# Side-chain swaps in a minibinder against an MmcQ/YjbR family protein

The target is an MmcQ/YjbR family DNA-binding protein from Alphaproteobacteria.

Target sequence: MATLDDLRRLSLALPGAHEVTYKGAPWFNVGRKTFALVWNDRAVLKLDRAHQDLLFEIRPDVFQPCKVATVHWSYVDLAALEDAELETLVREAWTQIVPKKVSRAAG

Starting binder sequence: NNLSIEESEFFLQVMLAVADIYDNSSEGLSAEEIARKLFKKLKEEGYPPTKQQARIVKEVAREYLKFLEEQQ

Co-folded model of the target and the binder:
Amino acid sequence: MATLDDLRRLSLALPGAHEVTYKGAPWFNVGRKTFALVWNDRAVLKLDRAHQDLLFEIRPDVFQPCKVATVHWSYVDLAALEDAELETLVREAWTQIVPKKVSRAAG
Amino acid sequence: NNLSIEESEFFLQVMLAVADIYDNSSEGLSAEEIARKLFKKLKEEGYPPTKQQARIVKEVAREYLKFLEEQQ
């Protein structure tokens, strides 16, 4: 089962990633763009839109919409995930906000 | 501190939207311009903001720009 400390560790391991504190909560950024954050002790990830729609349908207890206007993020229940699952999702979130050259180089 | 869960979640959602709007414009949007763009998007999706939500949108837009200026 994954924790908020696991989220931090996995996020900060990605190229260019750093942590910013906003309103007492960690936000994980590359440059000025955020790919993951914690809010009210819940993880929030910027996942691929089509993947989010599938996850909301097939695992609604784990993934719930964090939506406003054109912004579509996912609340994620970390306790329901294994570390490998979380690592894959955090990497996916990171690829949404980095330039294609950087994401291809990282793999 | 005294925000309801729903208000706190809306605050986060607005922060994400404000950052997104700013990121899609590389030039000096004012807080008022950011808020106006977000209000337009909310109306287009069928979710016109309440008075409290409108206040949150304006507050967040101002605070985000202040935060960015302090980072530069």

Every structure and binding outcome here is a computed prediction, and none has been measured.

## Round 1: Valine in place of Gln13

The starting binder serves as the parent sequence, the running best against which swaps are judged. Its first helix receives valine in place of Gln13, which rests against the target's Lys67 and Val68.

Predicted binding stays about the same, so the swap is not kept. Valine still meets target Val68 and trades Lys67 for Cys66, suggesting that the glutamine amide is dispensable here.

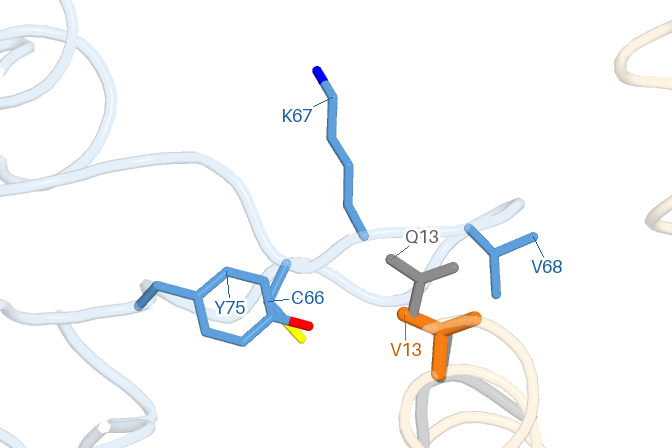
Valine (orange) in place of binder Gln13 (gray), with target Cys66, Lys67, Val68 and Tyr75 in blue. Only one of the repeated predictions is pictured each time, with dashes for its possible hydrogen bonds; the discussion ignores those that don't recur across predictions.

## Round 2: Serine in place of Asp20

Farther along the first helix, serine goes in place of Asp20, which lies against target Val71.

The variant performs much like the parent sequence in silico and is set aside. The smaller, uncharged serine only grazes Val71. A carboxylate has little to offer a nonpolar neighbor, which may be why it is not missed.

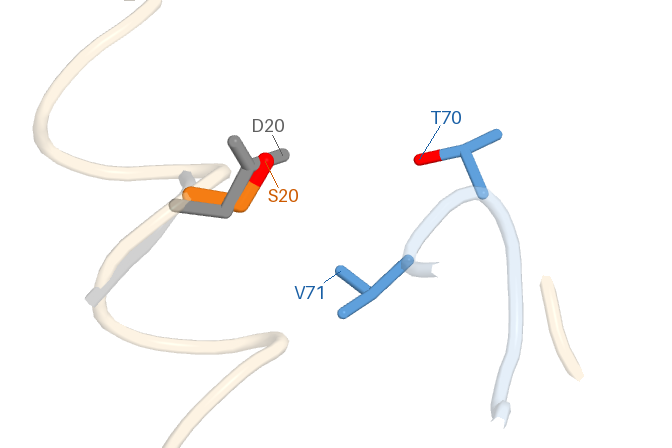
Serine in place of binder Asp20, near target Thr70 and Val71.

## Round 3: Serine in place of Gln13

This round puts serine in place of Gln13, shortening the side chain that touches target Lys67 and Val68.

No real change in binding is predicted, and glutamine stays. Serine retains only the Val68 contact, while binder Phe10 also reaches that valine, possibly making up for the lost bulk.

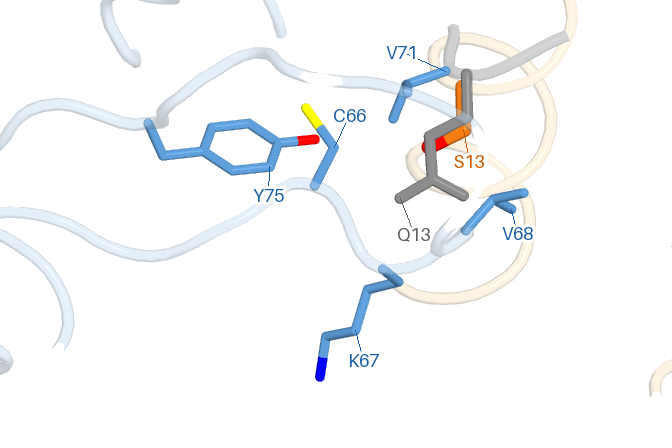
Serine in place of binder Gln13, with target Cys66, Lys67, Val68, Val71 and Tyr75.

## Round 4: Isoleucine in place of Gln13

Isoleucine in place of Gln13 offers a branched hydrocarbon where glutamine meets target Lys67 and Val68.

Modelled binding is essentially unchanged, and the parent sequence stands. Isoleucine touches target Cys66, Val68 and Val71, but other contacts lapse, including the salt bridge from binder Glu9 to target Arg42. The gains and losses may cancel.

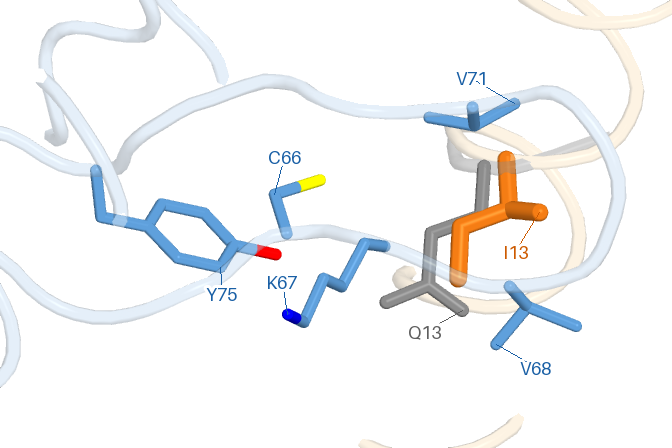
Isoleucine in place of binder Gln13, with target Cys66, Lys67, Val68, Val71 and Tyr75.

## Round 5: Isoleucine in place of Leu12, tryptophan in place of Glu63

Two swaps arrive together. Binder Leu12, on the first helix, nestles among target Trp27, Leu37 and Trp39. Glu63, on the third, forms a salt bridge with target Lys23.

The pair is predicted to weaken binding and is dropped. Isoleucine keeps leucine's partners, while tryptophan gives up the salt bridge and leans on target Tyr22. Binder Leu16 also loses target Trp27. Either the missing charge pair or isoleucine's different branching could be responsible.

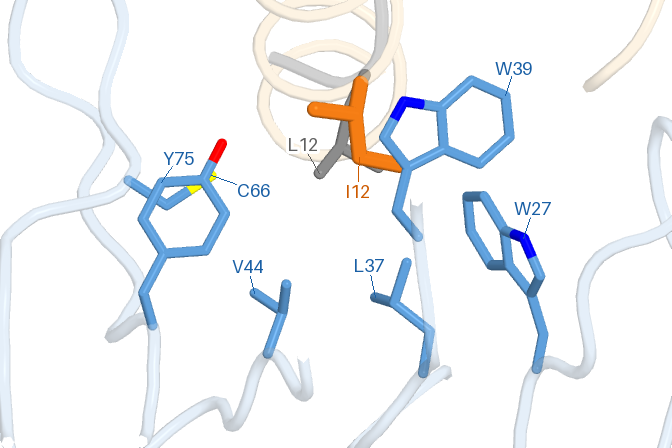
Isoleucine in place of binder Leu12, with target residues including Trp27, Leu37 and Trp39.

## Round 6: Aspartate in place of Glu9, leucine in place of Glu45

Binder Glu9, on the first helix, pairs with target Arg42. Glu45, on the second, touches target Ala69 and hydrogen-bonds to its backbone.

Swapping both leaves predicted binding about level, so neither swap is carried forward. Aspartate preserves the salt bridge, while leucine, whose side chain cannot hydrogen-bond, meets target Thr70. New hydrogen bonds from binder Gln13 to the backbone of target Lys67 and Val68 may compensate.

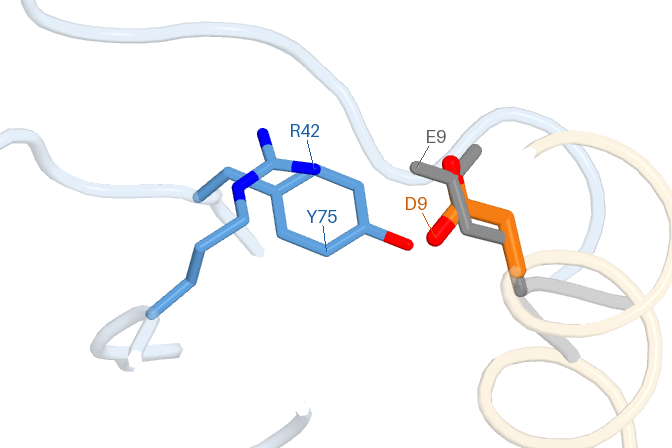
Aspartate in place of binder Glu9, near target Arg42 and Tyr75.

## Round 7: Isoleucine in place of Glu45

Here the only swap is isoleucine in place of Glu45, the hydrogen-bond partner of target Ala69.

The variant roughly matches the parent sequence in silico and is not adopted. Isoleucine merely brushes target Lys67 and Val68, and binder Gln13 again bonds to their backbone. The hydrogen bond to Ala69 appears replaceable.

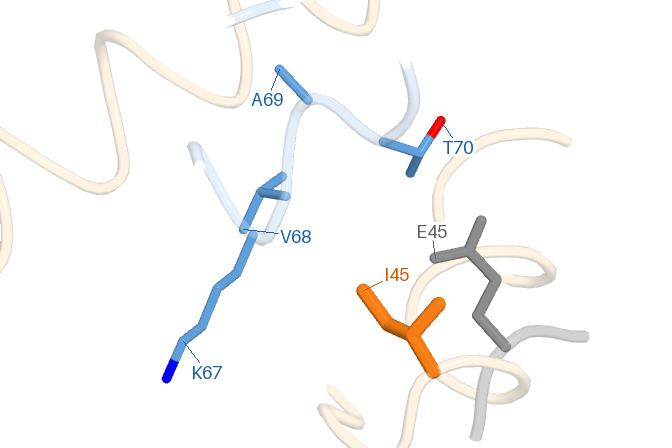
Isoleucine in place of binder Glu45, beside target Lys67, Val68, Ala69 and Thr70.

## Round 8: Tryptophan in place of Leu16

Tryptophan in place of Leu16 enlarges a first-helix side chain that sits against target Trp27 and Trp73.

This is predicted to impair binding, and leucine stays. The variant cannot be placed reliably on the target, so its contacts are unknown. One plausible explanation is that the rigid indole ring is too large for a space that fits leucine.

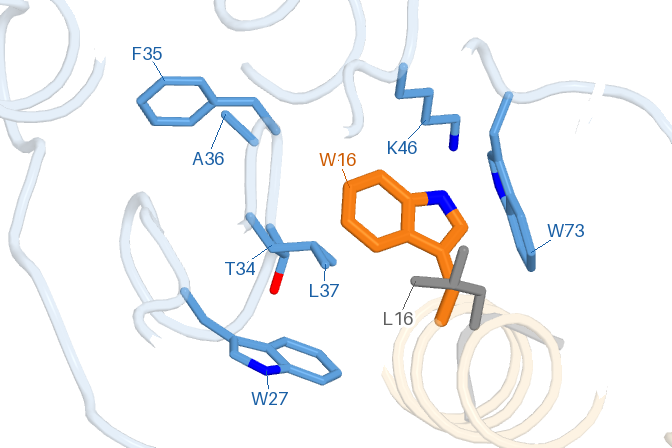
Tryptophan in place of binder Leu16, with target residues including Trp27, Leu37 and Trp73.

## Round 9: Arginine in place of Leu12

Arginine in place of Leu12 brings a long, positively charged side chain to the position touching target Trp27, Leu37 and Trp39.

The variant underperforms in silico by a wide margin and is discarded. No dependable binding arrangement emerges. Burying a charge among nonpolar groups means shedding water with little in return, which probably accounts for the loss.

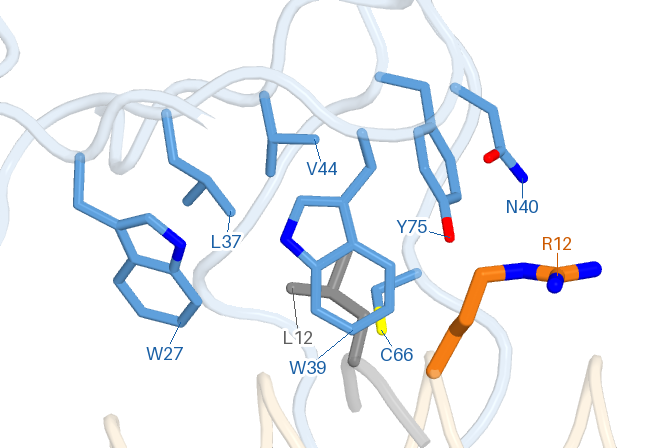
Arginine in place of binder Leu12, with target residues including Trp27, Leu37, Trp39 and Val44.

## Round 10: Isoleucine in place of Ala17

On the first helix, isoleucine goes in place of Ala17, whose methyl group touches target Val71.

The swap is predicted to weaken binding, so alanine remains. Isoleucine reaches both target Val68 and Val71, yet binder Leu12, Asp20 and Lys41 lose touch with target Leu37, Val71 and Ala69, respectively. The added bulk may nudge the binder out of its seat.

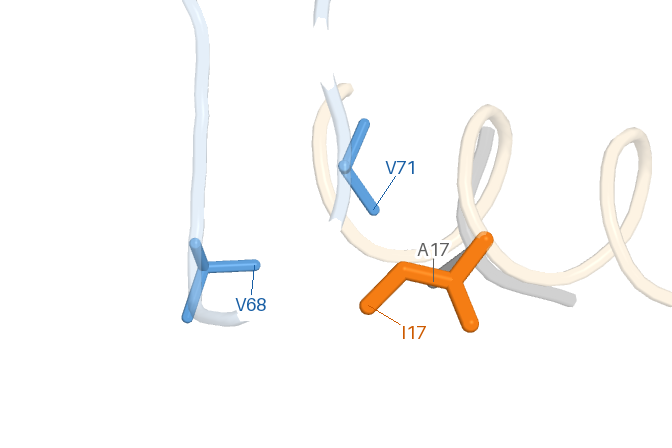
Isoleucine in place of binder Ala17, beside target Val68 and Val71.

## Round 11: Phenylalanine in place of Met15, histidine in place of Lys41

Binder Met15, on the first helix, lies against target Tyr22 and Trp27. Lys41, on the second, touches target Ala69.

Together the swaps are predicted to strengthen binding, and this variant becomes the parent sequence. Both new residues keep the old partners. Binder Glu9 trades its salt bridge for hydrogen bonds to target Asn40 and Tyr75, and binder Gln13 also bonds to Tyr75. A phenyl ring may suit the aromatic neighbors better than flexible methionine, but neither swap is tested alone, so neither can take the credit.

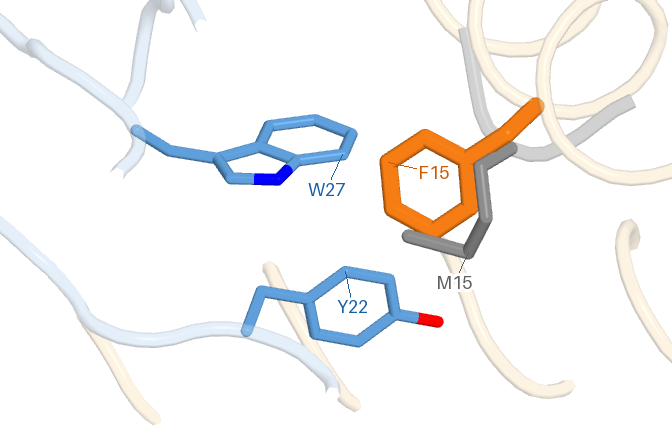
Phenylalanine in place of binder Met15, with target Tyr22 and Trp27.

## Round 12: Alanine in place of Tyr64

Alanine in place of Tyr64 removes a third-helix ring that has no consistent contact with the target.

Predicted binding hardly moves, and tyrosine is retained. Alanine has no steady partner either. Binder Glu9 and Asp23 form salt bridges with target Arg42 and Arg32, respectively, perhaps offsetting the loss of the hydrogen bonds gained in round 11.

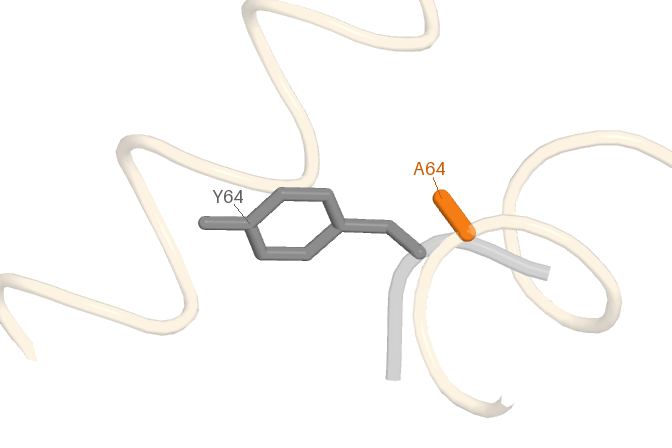
Alanine in place of binder Tyr64, with no target residue close enough to show.

## Round 13: Glutamine in place of Asp23

Glutamine in place of Asp23 lengthens and neutralizes a first-helix side chain that only skims target Lys33.

The result is a near tie in silico, leaving the parent sequence as it is. Glutamine makes fuller contact with Lys33, but touching this flexible side chain seems to add little.

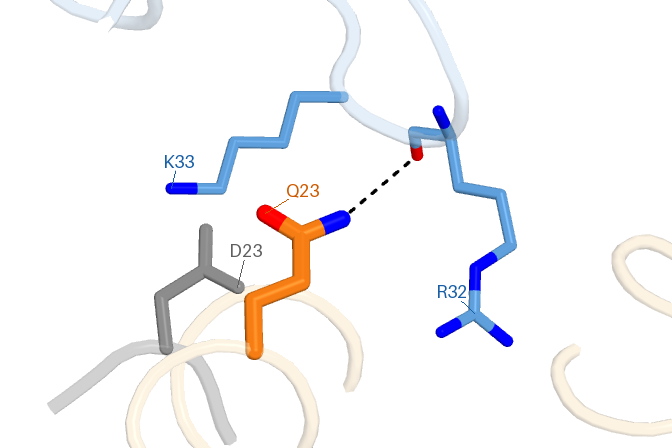
Glutamine in place of binder Asp23, near target Arg32 and Lys33.

## Round 14: Alanine in place of Val60

In the third helix, alanine goes in place of Val60, which makes no lasting contact with the target.

The swap is predicted to improve binding greatly and joins the parent sequence. Alanine has no steady target contact either, but binder Leu16 now reaches target Leu37, and binder Phe67 meets target Trp27. The effect looks indirect: a smaller side chain may let the helices settle so that other residues fit the target more closely.

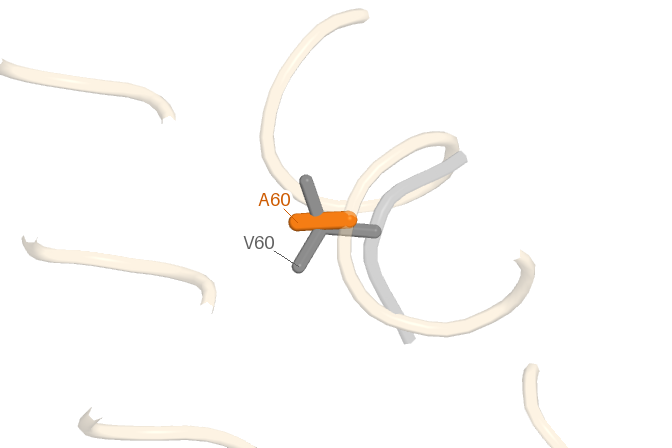
Alanine in place of binder Val60, with no target residue near enough to draw.

## Round 15: Alanine in place of Ser25, asparagine in place of Gln71

Both swaps fall in binder loops. Ser25 has no regular target partner, whereas Gln71 hydrogen-bonds to target Asn29 and rests against Arg32.

Binding is predicted to stay much the same, and neither swap is kept. Alanine finds no steady partner. The shorter asparagine loses the hydrogen bond and only grazes target His18, Val20, Asn29, Gly31 and Arg32, suggesting that glutamine's contacts contribute little.

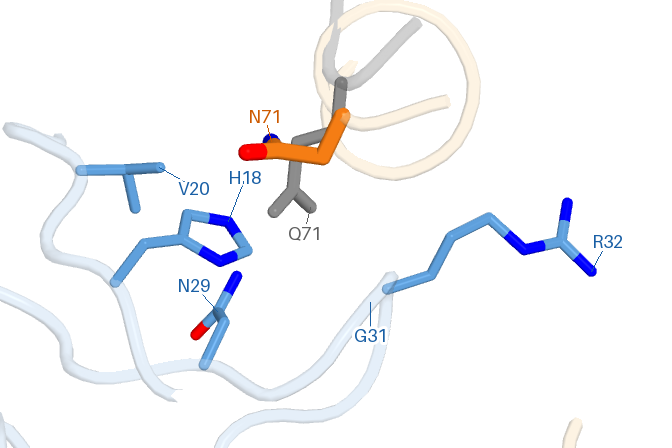
Asparagine in place of binder Gln71, with target His18, Val20, Asn29, Gly31 and Arg32.

## Round 16: Glutamine in place of Phe67

Glutamine in place of Phe67 puts an amide where a third-helix ring meets target Tyr22 and Trp27.

The variant underperforms the parent sequence in silico, so phenylalanine stays. Glutamine holds on to Tyr22 but loses Trp27, and binder Gln71 lets go of target Asn29 and Arg32. New polar links from binder Asp23 and Tyr64 to target Arg32 apparently cannot make up for the aromatic packing.

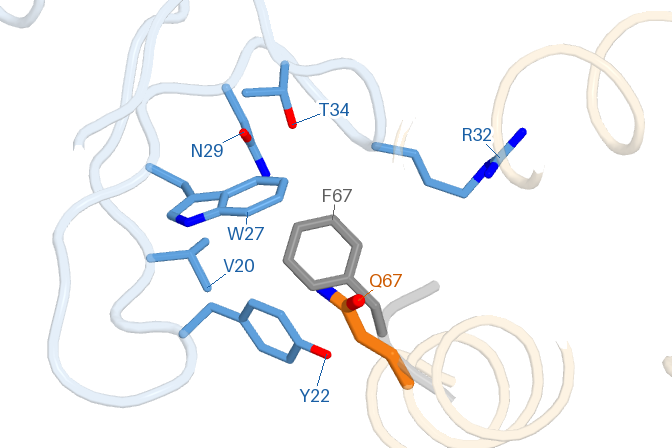
Glutamine in place of binder Phe67, with target residues including Tyr22, Trp27, Asn29 and Arg32.

## Round 17: Arginine in place of Glu44

Arginine in place of Glu44 reverses the charge at a second-helix position with no persistent target contact.

The swap is about neutral for predicted binding and is left behind. Arginine finds no stable partner either, so the charge here probably matters little.

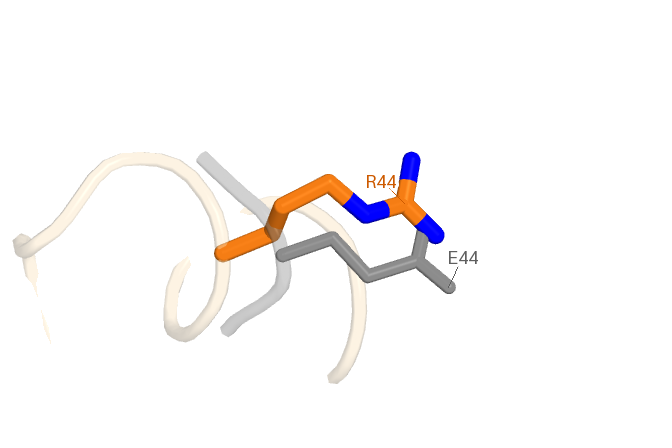
Arginine in place of binder Glu44, with no target residue close enough to appear.

## Round 18: Phenylalanine in place of Leu42

Also on the second helix, phenylalanine goes in place of Leu42, which leans on target Val68.

Computed binding is comparable, and leucine is retained. The ring touches the same valine and gains no other partner, so the site seems to tolerate extra bulk without rewarding it.

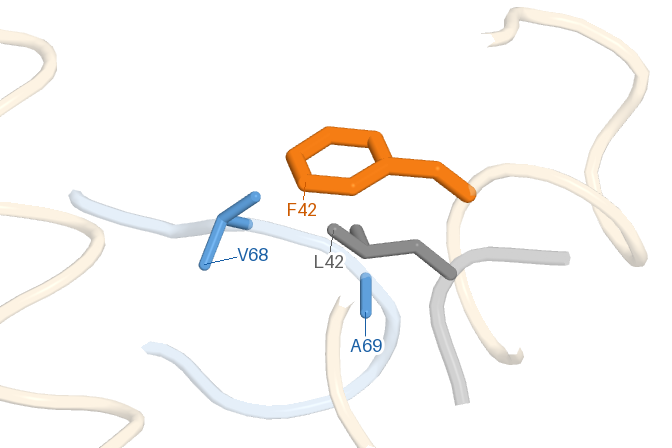
Phenylalanine in place of binder Leu42, beside target Val68 and Ala69.

## What the predictions favor

The best design is the parent sequence from round 14, with phenylalanine in place of Met15, histidine in place of Lys41 and alanine in place of Val60. It far outperforms the starting binder in silico, and its interface is predicted with confidence.

Final binder sequence: NNLSIEESEFFLQVFLAVADIYDNSSEGLSAEEIARKLFKHLKEEGYPPTKQQARIVKEAAREYLKFLEEQQ

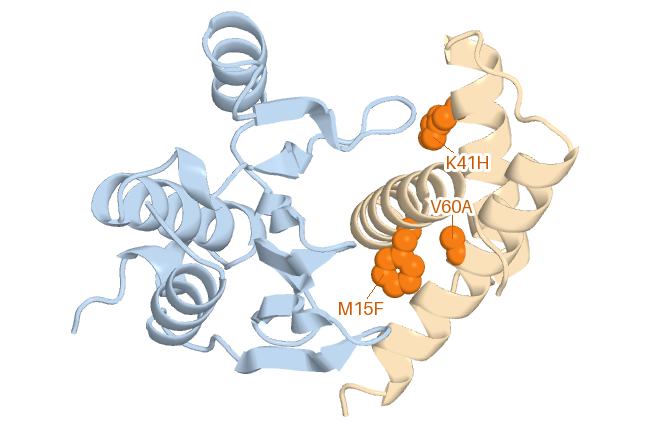
The whole final complex, with the target pale blue, the binder pale orange and side chains that differ from the start as orange spheres.

The predictions favor a closely fitted nonpolar face against the target's Tyr22, Trp27, Leu37, Trp39 and Trp73. The binder supplies it with Phe11, leucines at 12 and 16, and phenylalanines at 15 and 67, although Phe15 is supported only jointly with His41. Small residues matter too: alanine is preferred to isoleucine at binder position 17, and strongly preferred to valine at 60, despite lacking steady target contact there.

Polar contacts surround this face. Binder Ser8 hydrogen-bonds to target Trp39 and Asn40, binder Glu9 and Gln13 to target Tyr75, and binder Glu63 pairs with target Lys23. Ser8 and Phe11 are never varied, and Glu63 never alone. Binder positions 9, 13, 20, 23, 42, 45 and 71 accept the alternatives tried without clear predicted gain.

The swaps to avoid, by these predictions, are a charged arginine at binder position 12 above all, added bulk at 16 or 17, and a polar side chain in place of the ring at 67.